Sequence changes in an antibody Fv against a bacterial acylphosphatase

Target, acylphosphatase from Bacillaceae: METKRLLVFGNTQGVGFRKYTRKVAYLYNIAGWVQNKPDGSVEIVAQGSSEMMELFIEKVKKGPKKAIVSKVNVLSVNCNKNYKAFKILRK
Starting design, an antibody Fv with heavy and light variable domains: VH: EVQLVESGGGLVQPGGSLRLSCAASGFTIDDAAIHWVRQAPGKGLEWVASIDLEDDTISYADSVKGRFTISADTSKNTAYLQMNSLRAEDTAVYYCARFPDAFPGGASEEWRSAYWGQGTLVTVSS VL: DIQMTQSPSSLSASVGDRVTITCRASQSVDVFVAWYQQKPGKAPKLLIYSATSLHSGVPSRFSGSRSGTDFTLTISSLQPEDFATYYCQQDWDTDSTFGQGTKVEIK

Here is the predicted structure of the unmutated complex.
């Protein structure tokens, strides 16, 4: 069980990125959240097994059809929370 | 209980306009994508448009781009389809729908279901 | 656009027959395929979601399967109430598409 923070850059807002991310998270049993940032990027906190995390990150790098993903920064984080679902955060 | 109710269908001349409504109850439209799907007489289902207020995304089928506009009013819990420059081939029953959003093992029974309205008939005829 | 190519367009069958309907997606849609039953004058009714999951209240004679981009709906023993039109649907990305439909008629 590991927790990662992803920062996704490109044309990633208003293109279905957050719903795509939630679908991929359910597919790979990832908990956490996704949020649009004011700078135009998307932030993801993902928690899951190492094997499933690698698959999840690969899908995030591809993104939905309408998105252009130019860069994904992946950071390992120390997390004292256990997420039970994957949520889209508004604002 | 989740329900969707369409209204606003009718007879309209080619080139005319019509606005359809999809009133939702049992959930807030902030939480799910609302889709419009049409079915011409004797034909199959054709997806038309969607609005997803959760991720701020609107999409249209190529056959309606530039002519139809989907919108929503959260205070009335209602989605709308504004149809302009109508053509004979737009004649159909128009459904609003909410599709399954769940993946097994991760979601409640509500999200493992589809919800469709009863449909509203749009006839485009001279 | 992701195309869903559904076949056959129609079939005739007898009560008790095993019926198989297929859809092929033009590109990967992962497991995000649903199957619907529609009777004349009615809205579609969900049978299968996520390619293989039986919707609550749907008889166990209905099943869905997936092999890559090929999806199958099977009715193991056709009943009189199963004469209807069936549609596959993909809902992977921001748009959705339906197959052309398969009309199942009594022989």
């Amino acid at each position: 069980m590991e927790t990662k923070r992803l920062l996704v850059f490109g044309n990633t807002q208003g293109v279905g990125f957050r719903k795509y991310t939630r679908k991929v998270a359910y597919l790979y049993n990832i908990a956490g959240w996704v949020q649009n940032k004011p700078d135009g990027s998307v932030e993801i906190v993902a928690q899951g097994s190492s094997e499933m995390m690698e698959l999840f990150i690969e899908k995030v790098k591809k993104g939905p059809k309408k998105a252009i993903v130019s860069k994904v920064n992946v950071l390992s984080v120390n997390c004292n929370k256990n997420y039970k679902a994957f949520k889209i955060l508004r604002k | 209980e989740v329900q969707l109710v369409e209204s606003g269908g009718g007879l309209v001349q080619p080139g005319g306009s019509l606005r359809l409504s999809c009133a939702a109850s049992g959930f807030t439209i902030d939480d799910a994508a609302i889709h419009w799907v049409r079915q011409a007489p004797g034909k199959g289902l054709e997806w038309v448009a969607s609005i997803d207020l959760e991720d701020d995304t609107i999409s249209y089928a190529d056959s309606v781009k530039g002519r139809f506009t989907i919108s929503a009013d959260t205070s009335k819990n209602t989605a709308y389809l504004q149809m302009n420059s109508l053509r004979a081939e737009d004649t159909a029953v128009y459904y609003c729908a909410r599709f399954p959003d769940a993946f097994p093992g991760g979601a409640s029974e509500e999200w493992r279901s589809a919800y469709w309205g009863q449909g509203t008939l749009v006839t485009v005829s001279s | 656009d992701i195309q869903m190519t559904q076949s056959p367009s129609s079939l005739s069958a007898s009560v008790g027959d095993r019926v198989t309907i297929t859809c092929r997606a033009s590109q990967s849609v992962d497991v995000f395929v649903a199957w619907y039953q529609q009777k004349p004058g009615k809205a579609p009714k969900l049978l299968i979601y996520s390619a293989t999951s039986l919707h609550s209240g749907v008889p166990s004679r209905f099943s869905g399967s997936r092999s890559g981009t090929d999806f199958t709906l099977t009715i193991s023993s056709l009943q009189p109430e199963d004469f209807a039109t069936y549609y596959c649907q993909q809902d992977w990305d921001t748009d959705s598409t339906f197959g052309q439909g398969t009309k199942v008629e009594i022989k």

Every structure and every outcome described here comes from computation; none has been measured in an experiment. Numbering runs sequentially along each chain as shown, and a residue given without a chain belongs to the target.

The site centers on a target helix, from F17 to L27, that carries R18, K19, R22 and K23 on its surface. Around it lie the loop G14 to G16, the lysines K59, K65 and K66, and I88 and R90 near the C-terminus. It is a strongly basic surface with a few greasy and aromatic patches, notably Y20, Y26 and L27. The starting design meets it with many acids. In the modelled complex, heavy-chain D31, D52, E54, D56 and D101 form salt bridges with R90, K19, R22, R18 and R22 respectively, and light-chain D95 pairs with K65. Light-chain F32 and W92 pack against K23 and Y20.

1. The first mutant combines heavy-chain I58F, in CDR-H2, with light-chain D93E, in CDR-L3. The predicted effect is neutral, so the starting design remains the running best. Heavy-chain residue 58 reaches K66 through its backbone, and that hydrogen bond survives the swap. Light-chain E93 still hydrogen-bonds to the backbone of K65 but no longer packs on P64. The likely reason for the small change is that one contact bypasses the side chain and the other keeps its acid.

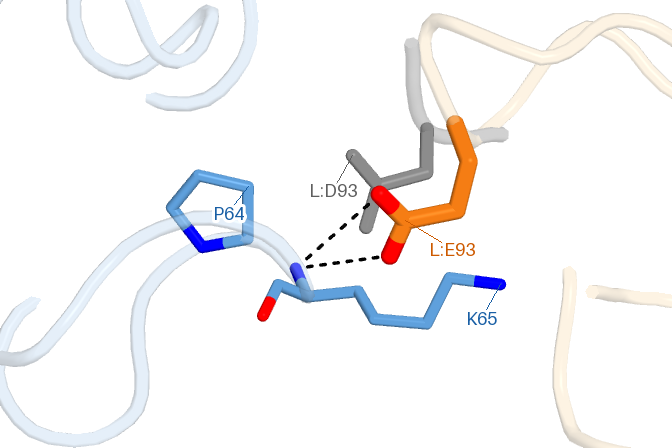
Light-chain D93E, with the old side chain in gray, the new one in orange and target residues P64 and K65 in blue. Dashes in these pictures mark polar contacts in a single prediction; some don't hold up in repeat predictions, and the text doesn't count them.

2. Next come heavy-chain D31K, in CDR-H1, and light-chain D93Y. The predicted effect is strongly negative, and the running best stands. Heavy-chain D31 had a salt bridge with R90; K31 has no lasting contact. Light-chain Y93 packs on Y20, P64 and K65 but gives up the hydrogen bond to the backbone of K65. A plausible cause is the lysine, which sets positive charge near a positive arginine, though the pair cannot be separated.

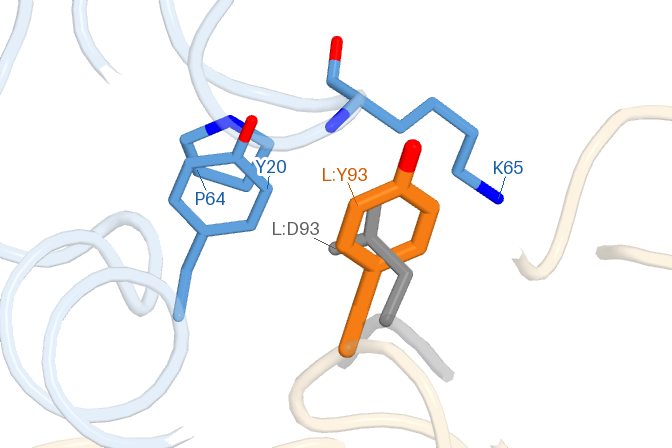
Light-chain D93Y beside target residues Y20, P64 and K65.

3. Two swaps in CDR-H3, heavy-chain A102I and P104G, make up this mutant. Its predicted effect is positive, and it becomes the running best. Neither original residue has a steady contact with the target. I102 now packs on Y26, while G104 still touches nothing steadily. Nearby, heavy-chain F103 gains packing on K23, and the backbone of heavy-chain L53 hydrogen-bonds to R90. The larger greasy side chain at 102 probably suits the aromatic Y26, but a contribution from the glycine cannot be excluded.

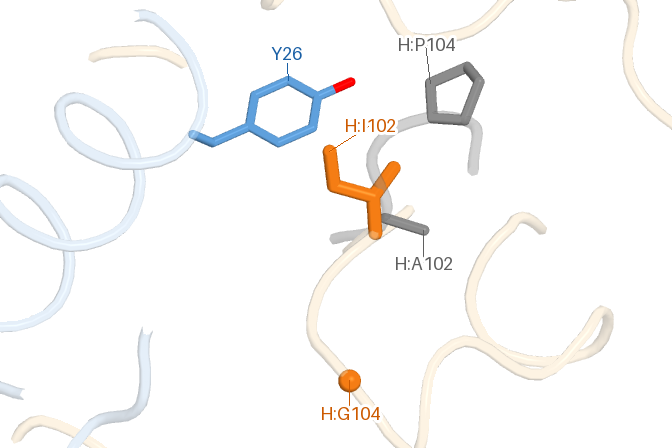
Heavy-chain A102I and P104G near target residue Y26, with the old binder laid onto the new pose.

4. Heavy-chain D101E, in CDR-H3, is paired with light-chain D30Y, in CDR-L1. The predicted effect is positive and large; both swaps carry forward in a new running best. Heavy-chain D101 had only marginal contact with K19 and R22, whereas E101 forms salt bridges with both. Light-chain D30 packed on L27; Y30 keeps that contact, packs on K59 and hydrogen-bonds to it. Longer reach at 101 and a larger, aromatic side chain at 30 may each help, in shares that remain unknown.

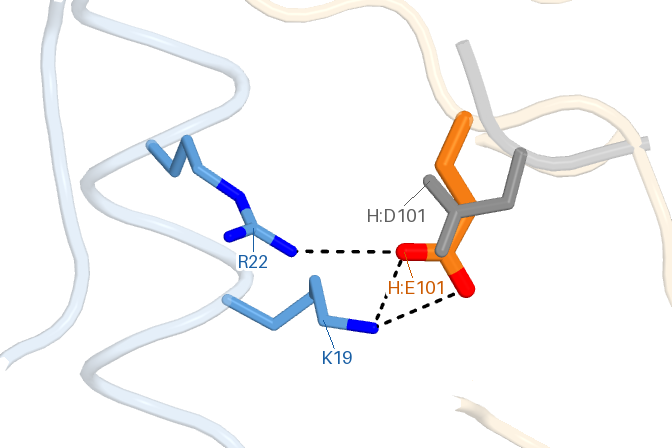
Heavy-chain D101E beside target residues K19 and R22.

5. This mutant joins heavy-chain E101D to light-chain Y30M. The outcome is a negative predicted effect, and the running best is kept. Heavy-chain D101 holds its salt bridges with K19 and R22 in this model. Light-chain M30 still packs on L27 but loses K59 altogether. The visible loss is therefore at light-chain 30, where methionine has no hydroxyl to replace tyrosine's hydrogen bond.

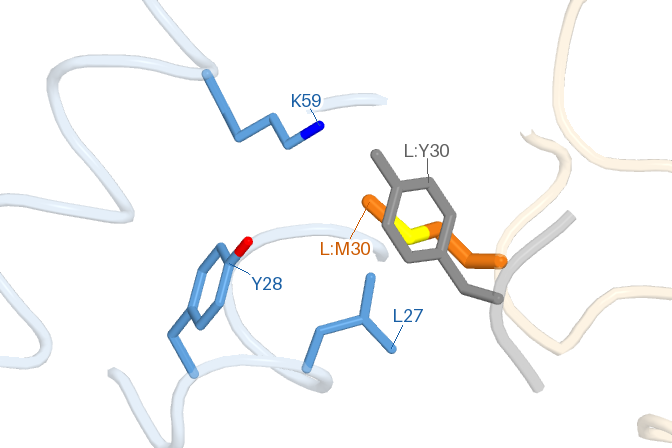
Light-chain Y30M, drawn with target residues L27, Y28 and K59.

6. Light-chain Y30V and D95N are tested together. For this mutant, too, the predicted effect is negative, leaving the running best in place. V30 packs on L27 but not on K59. At 95, in CDR-L3, the salt bridge with K65 disappears and N95 only grazes K66. Asparagine's lack of charge probably matters beside a lysine, although the shorter side chain at 30 may cost as much.

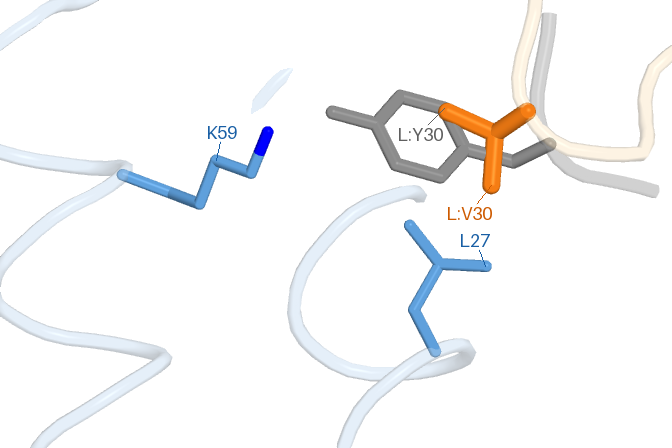
Light-chain Y30V near target residues L27 and K59.

7. Here heavy-chain D56S, in CDR-H2, accompanies light-chain W92A, in CDR-L3. The predicted effect is strongly negative, so neither swap is retained. Heavy-chain D56 gives up its salt bridge with R18, and S56 hydrogen-bonds to K91 instead. Light-chain W92 had packed on Y20 and K23 and hydrogen-bonded to K23 through its backbone; A92 keeps only a marginal touch on K23. A charge and a large aromatic surface vanish at once, which plausibly explains the size of the drop without dividing it.

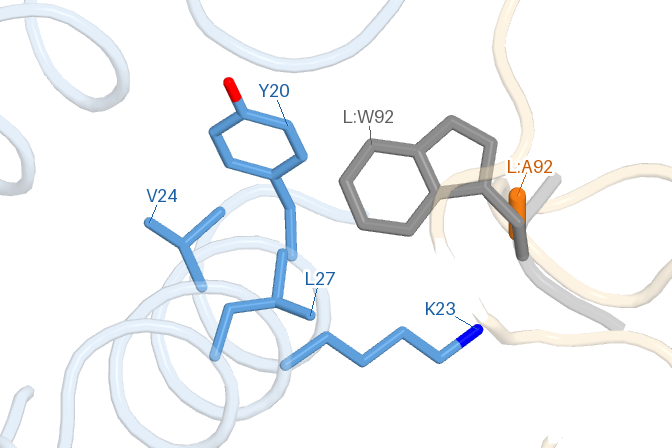
Light-chain W92A with target residues Y20, K23, V24 and L27.

8. Heavy-chain D30P, in CDR-H1, and D55G, in CDR-H2, form the next mutant. The predicted effect is negative, and the running best does not change. P30 loses the backbone hydrogen bond to R90. D55 had packed on G16, R18 and K19, with a salt bridge to R18; G55 has only faint contact there. Heavy-chain E54 picks up a salt bridge with R90, apparently not enough to compensate. Glycine has no side chain with which to replace the acid's contacts.

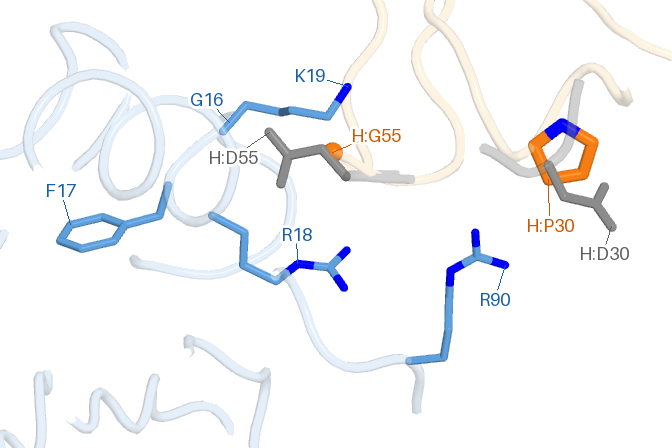
Heavy-chain D30P and D55G around target residues G16, F17, R18, K19 and R90.

9. In CDR-H3, heavy-chain I102W is combined with F103Q. This mutant has a negative predicted effect and is set aside. W102 packs on both K23 and Y26, more than I102 did. Q103 loses the packing on R22, while light-chain F32 loses L27. New hydrogen bonds appear as well, from the backbone of heavy-chain G104 to F86 and from light-chain S50 to Y26. With gains and losses this mixed, the contacts do not explain the result.

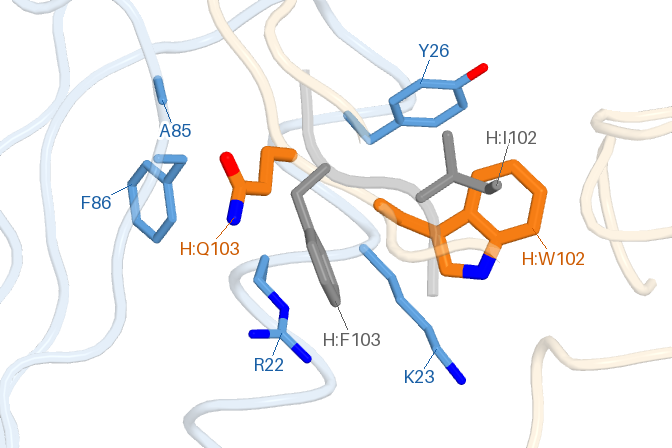
Heavy-chain I102W and F103Q with target residues R22, K23, Y26, A85 and F86.

10. Heavy-chain T57N, in CDR-H2, is joined by F103M. The predicted effect is neutral, and the running best stays. N57 still packs on G16 but trades its hydrogen bond with the backbone of G16 for one with K66. M103 packs on R22 as phenylalanine did. The likely reason is that a polar side chain replaces a polar one and a greasy one replaces a greasy one.

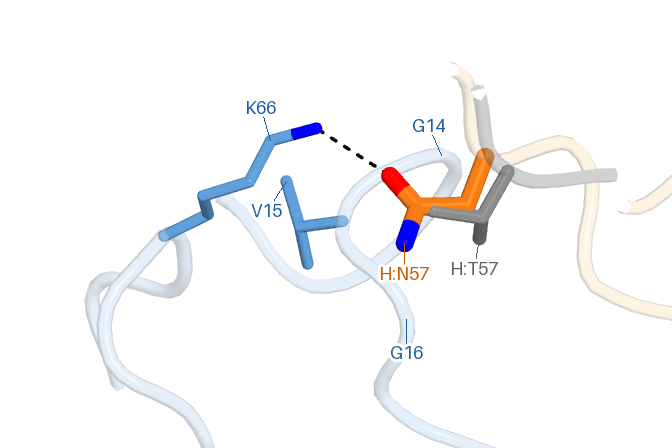
Heavy-chain T57N beside target residues G14, V15, G16 and K66.

11. Heavy-chain E101D returns, now with F103D. The predicted effect is again neutral, with no change to the running best. D101 keeps a salt bridge with R22 but loses the one with K19. D103 gives up the packing on R22 and only brushes F86. Retaining an acid at 101 may be enough to hold the level, and the phenylalanine at 103 does not look essential.

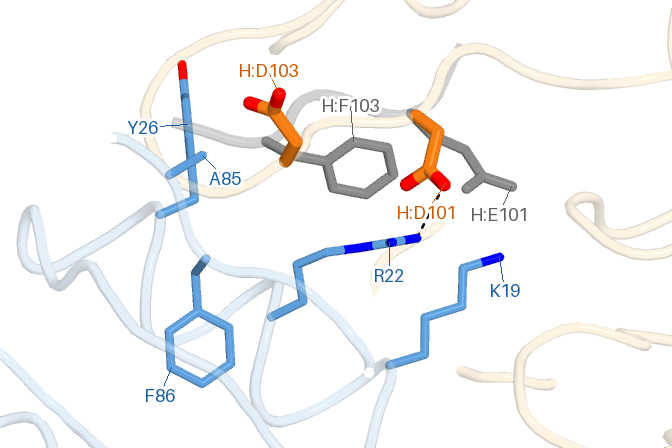
Heavy-chain E101D and F103D near target residues K19, R22, Y26, A85 and F86.

12. The next pair is heavy-chain F103Y and light-chain Y30D, the latter restoring the starting residue. A strongly negative predicted effect follows, and the running best holds. Heavy-chain Y103 adds packing on K23 and Y26 to that on R22. Light-chain D30 packs on L27 but loses both the packing and the hydrogen bond at K59, and light-chain F32 loses Y26. The losses lie on the light-chain side, where the small aspartate probably cannot replace the tyrosine ring.

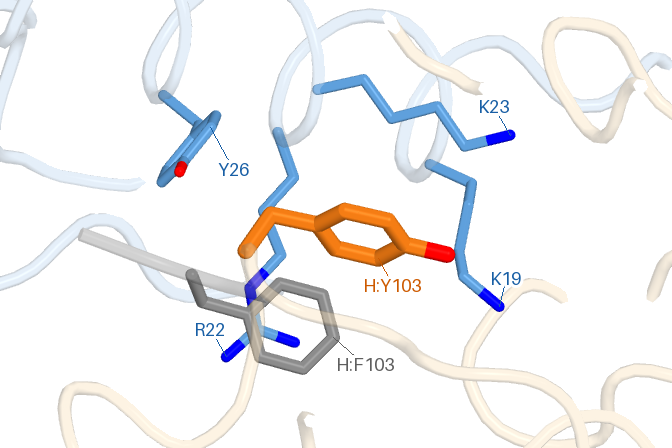
Heavy-chain F103Y with target residues K19, R22, K23 and Y26.

13. Heavy-chain T57I is tried with light-chain F32Y, in CDR-L1. The predicted effect is negative; the running best remains. I57 packs on V15 but loses the hydrogen bond to the backbone of G16. Light-chain Y32 gains a hydrogen bond to the backbone of K23, keeps K23 and L27, and loses its packing on Y26. One likely factor is that isoleucine's side chain cannot hydrogen-bond, though the change at 32 may also contribute.

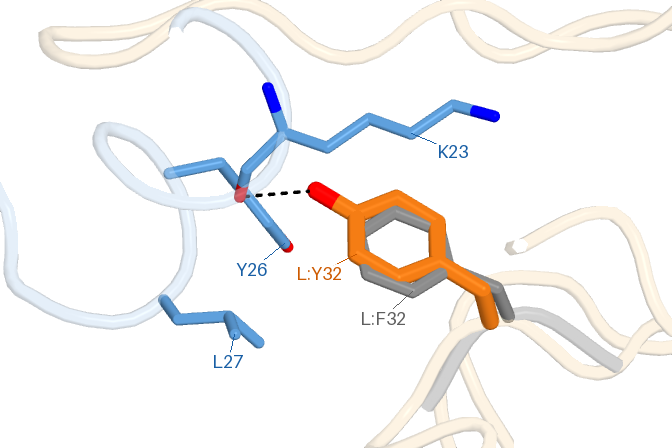
Light-chain F32Y beside target residues K23, Y26 and L27.

14. Light-chain F32L and T94M, in CDR-L1 and CDR-L3, come together. The predicted effect is strongly negative, so the running best is unchanged. L32 packs on K23 alone, without Y26 or L27. T94 had only a slight touch on K66, and M94 has no steady contact. The main visible loss is at 32, where leucine is smaller than phenylalanine and has no aromatic ring.

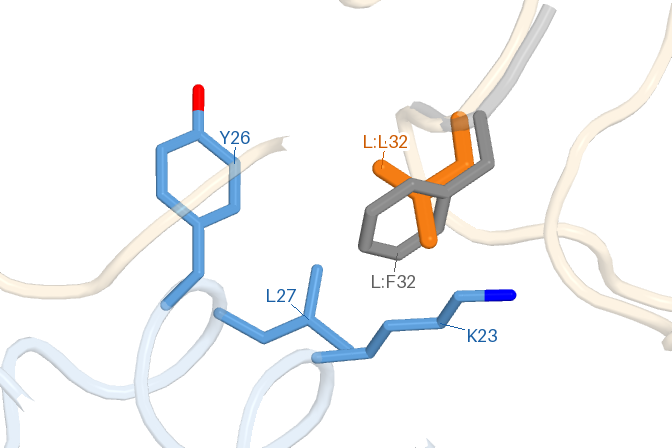
Light-chain F32L near target residues K23, Y26 and L27.

15. Heavy-chain D55E is paired with light-chain D95Y. The predicted effect is negative, and the mutant is not adopted. Heavy-chain E55 keeps its packing and its salt bridge with R18, while the backbone hydrogen bond to R18 passes to heavy-chain E54. Light-chain Y95 has no steady contact where D95 had a salt bridge with K65. The clearest loss is thus at 95, where tyrosine brings no negative charge to the lysine.

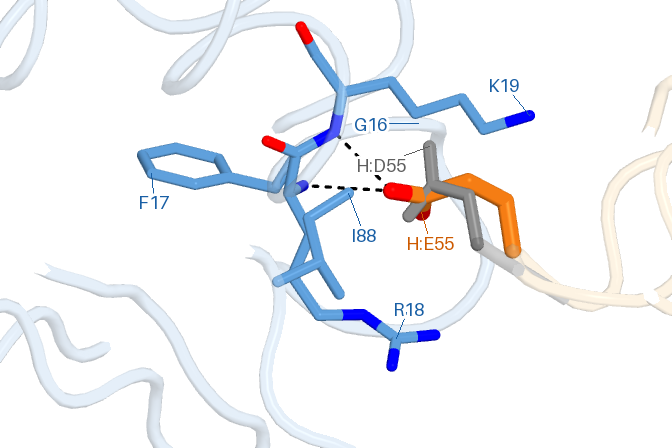
Heavy-chain D55E with target residues G16, F17, R18, K19 and I88.

The overall best is the mutant from trial 4, which carries heavy-chain D101E, A102I and P104G and light-chain D30Y. Its predicted gain over the starting design is large, and the model is confident of its interface.

Final design: VH: EVQLVESGGGLVQPGGSLRLSCAASGFTIDDAAIHWVRQAPGKGLEWVASIDLEDDTISYADSVKGRFTISADTSKNTAYLQMNSLRAEDTAVYYCARFPEIFGGGASEEWRSAYWGQGTLVTVSS VL: DIQMTQSPSSLSASVGDRVTITCRASQSVYVFVAWYQQKPGKAPKLLIYSATSLHSGVPSRFSGSRSGTDFTLTISSLQPEDFATYYCQQDWDTDSTFGQGTKVEIK

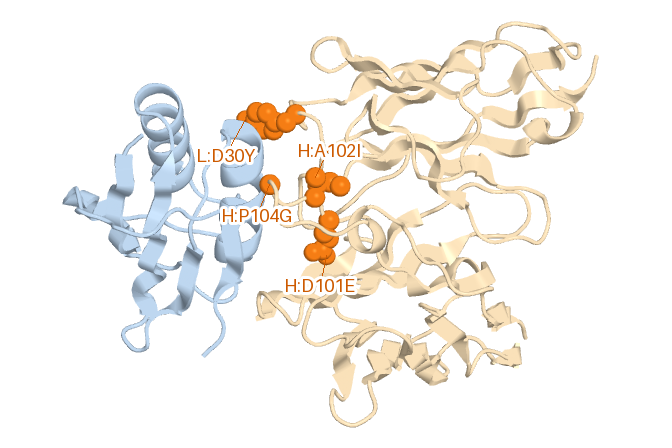
The whole final complex, with the target in pale blue, the binder in pale orange and the side chains that differ from the start as orange spheres.

What this target wants from a binder

The predictions favor acids facing the basic helix and its neighboring loops. On the heavy chain, D52, E54, D55, D56 and E101 meet K19, R22 and R18; on the light chain, D93 and D95 meet K65. Both uncharged replacements at light-chain 95 fall in losing pairs. At heavy-chain 101 either acid can hold salt bridges, and glutamate belongs to the best design.

The light chain also needs aromatic side chains. W92 covers Y20 and K23, F32 covers K23, Y26 and L27, and Y30 spans L27 and K59. Methionine, valine and aspartate at light-chain 30 all lose K59, each in a losing pair. A greasy side chain at heavy-chain 102 suits Y26, and a polar one at 57 is the safer choice. Heavy-chain 103 appears more tolerant, since methionine and aspartate there accompany neutral outcomes.

The predictions advise against lysine near R90, loss of the acids at heavy-chain 55 and 56, and shrinking the light-chain aromatics. Because every mutant changes two positions, these remain leanings rather than isolated effects.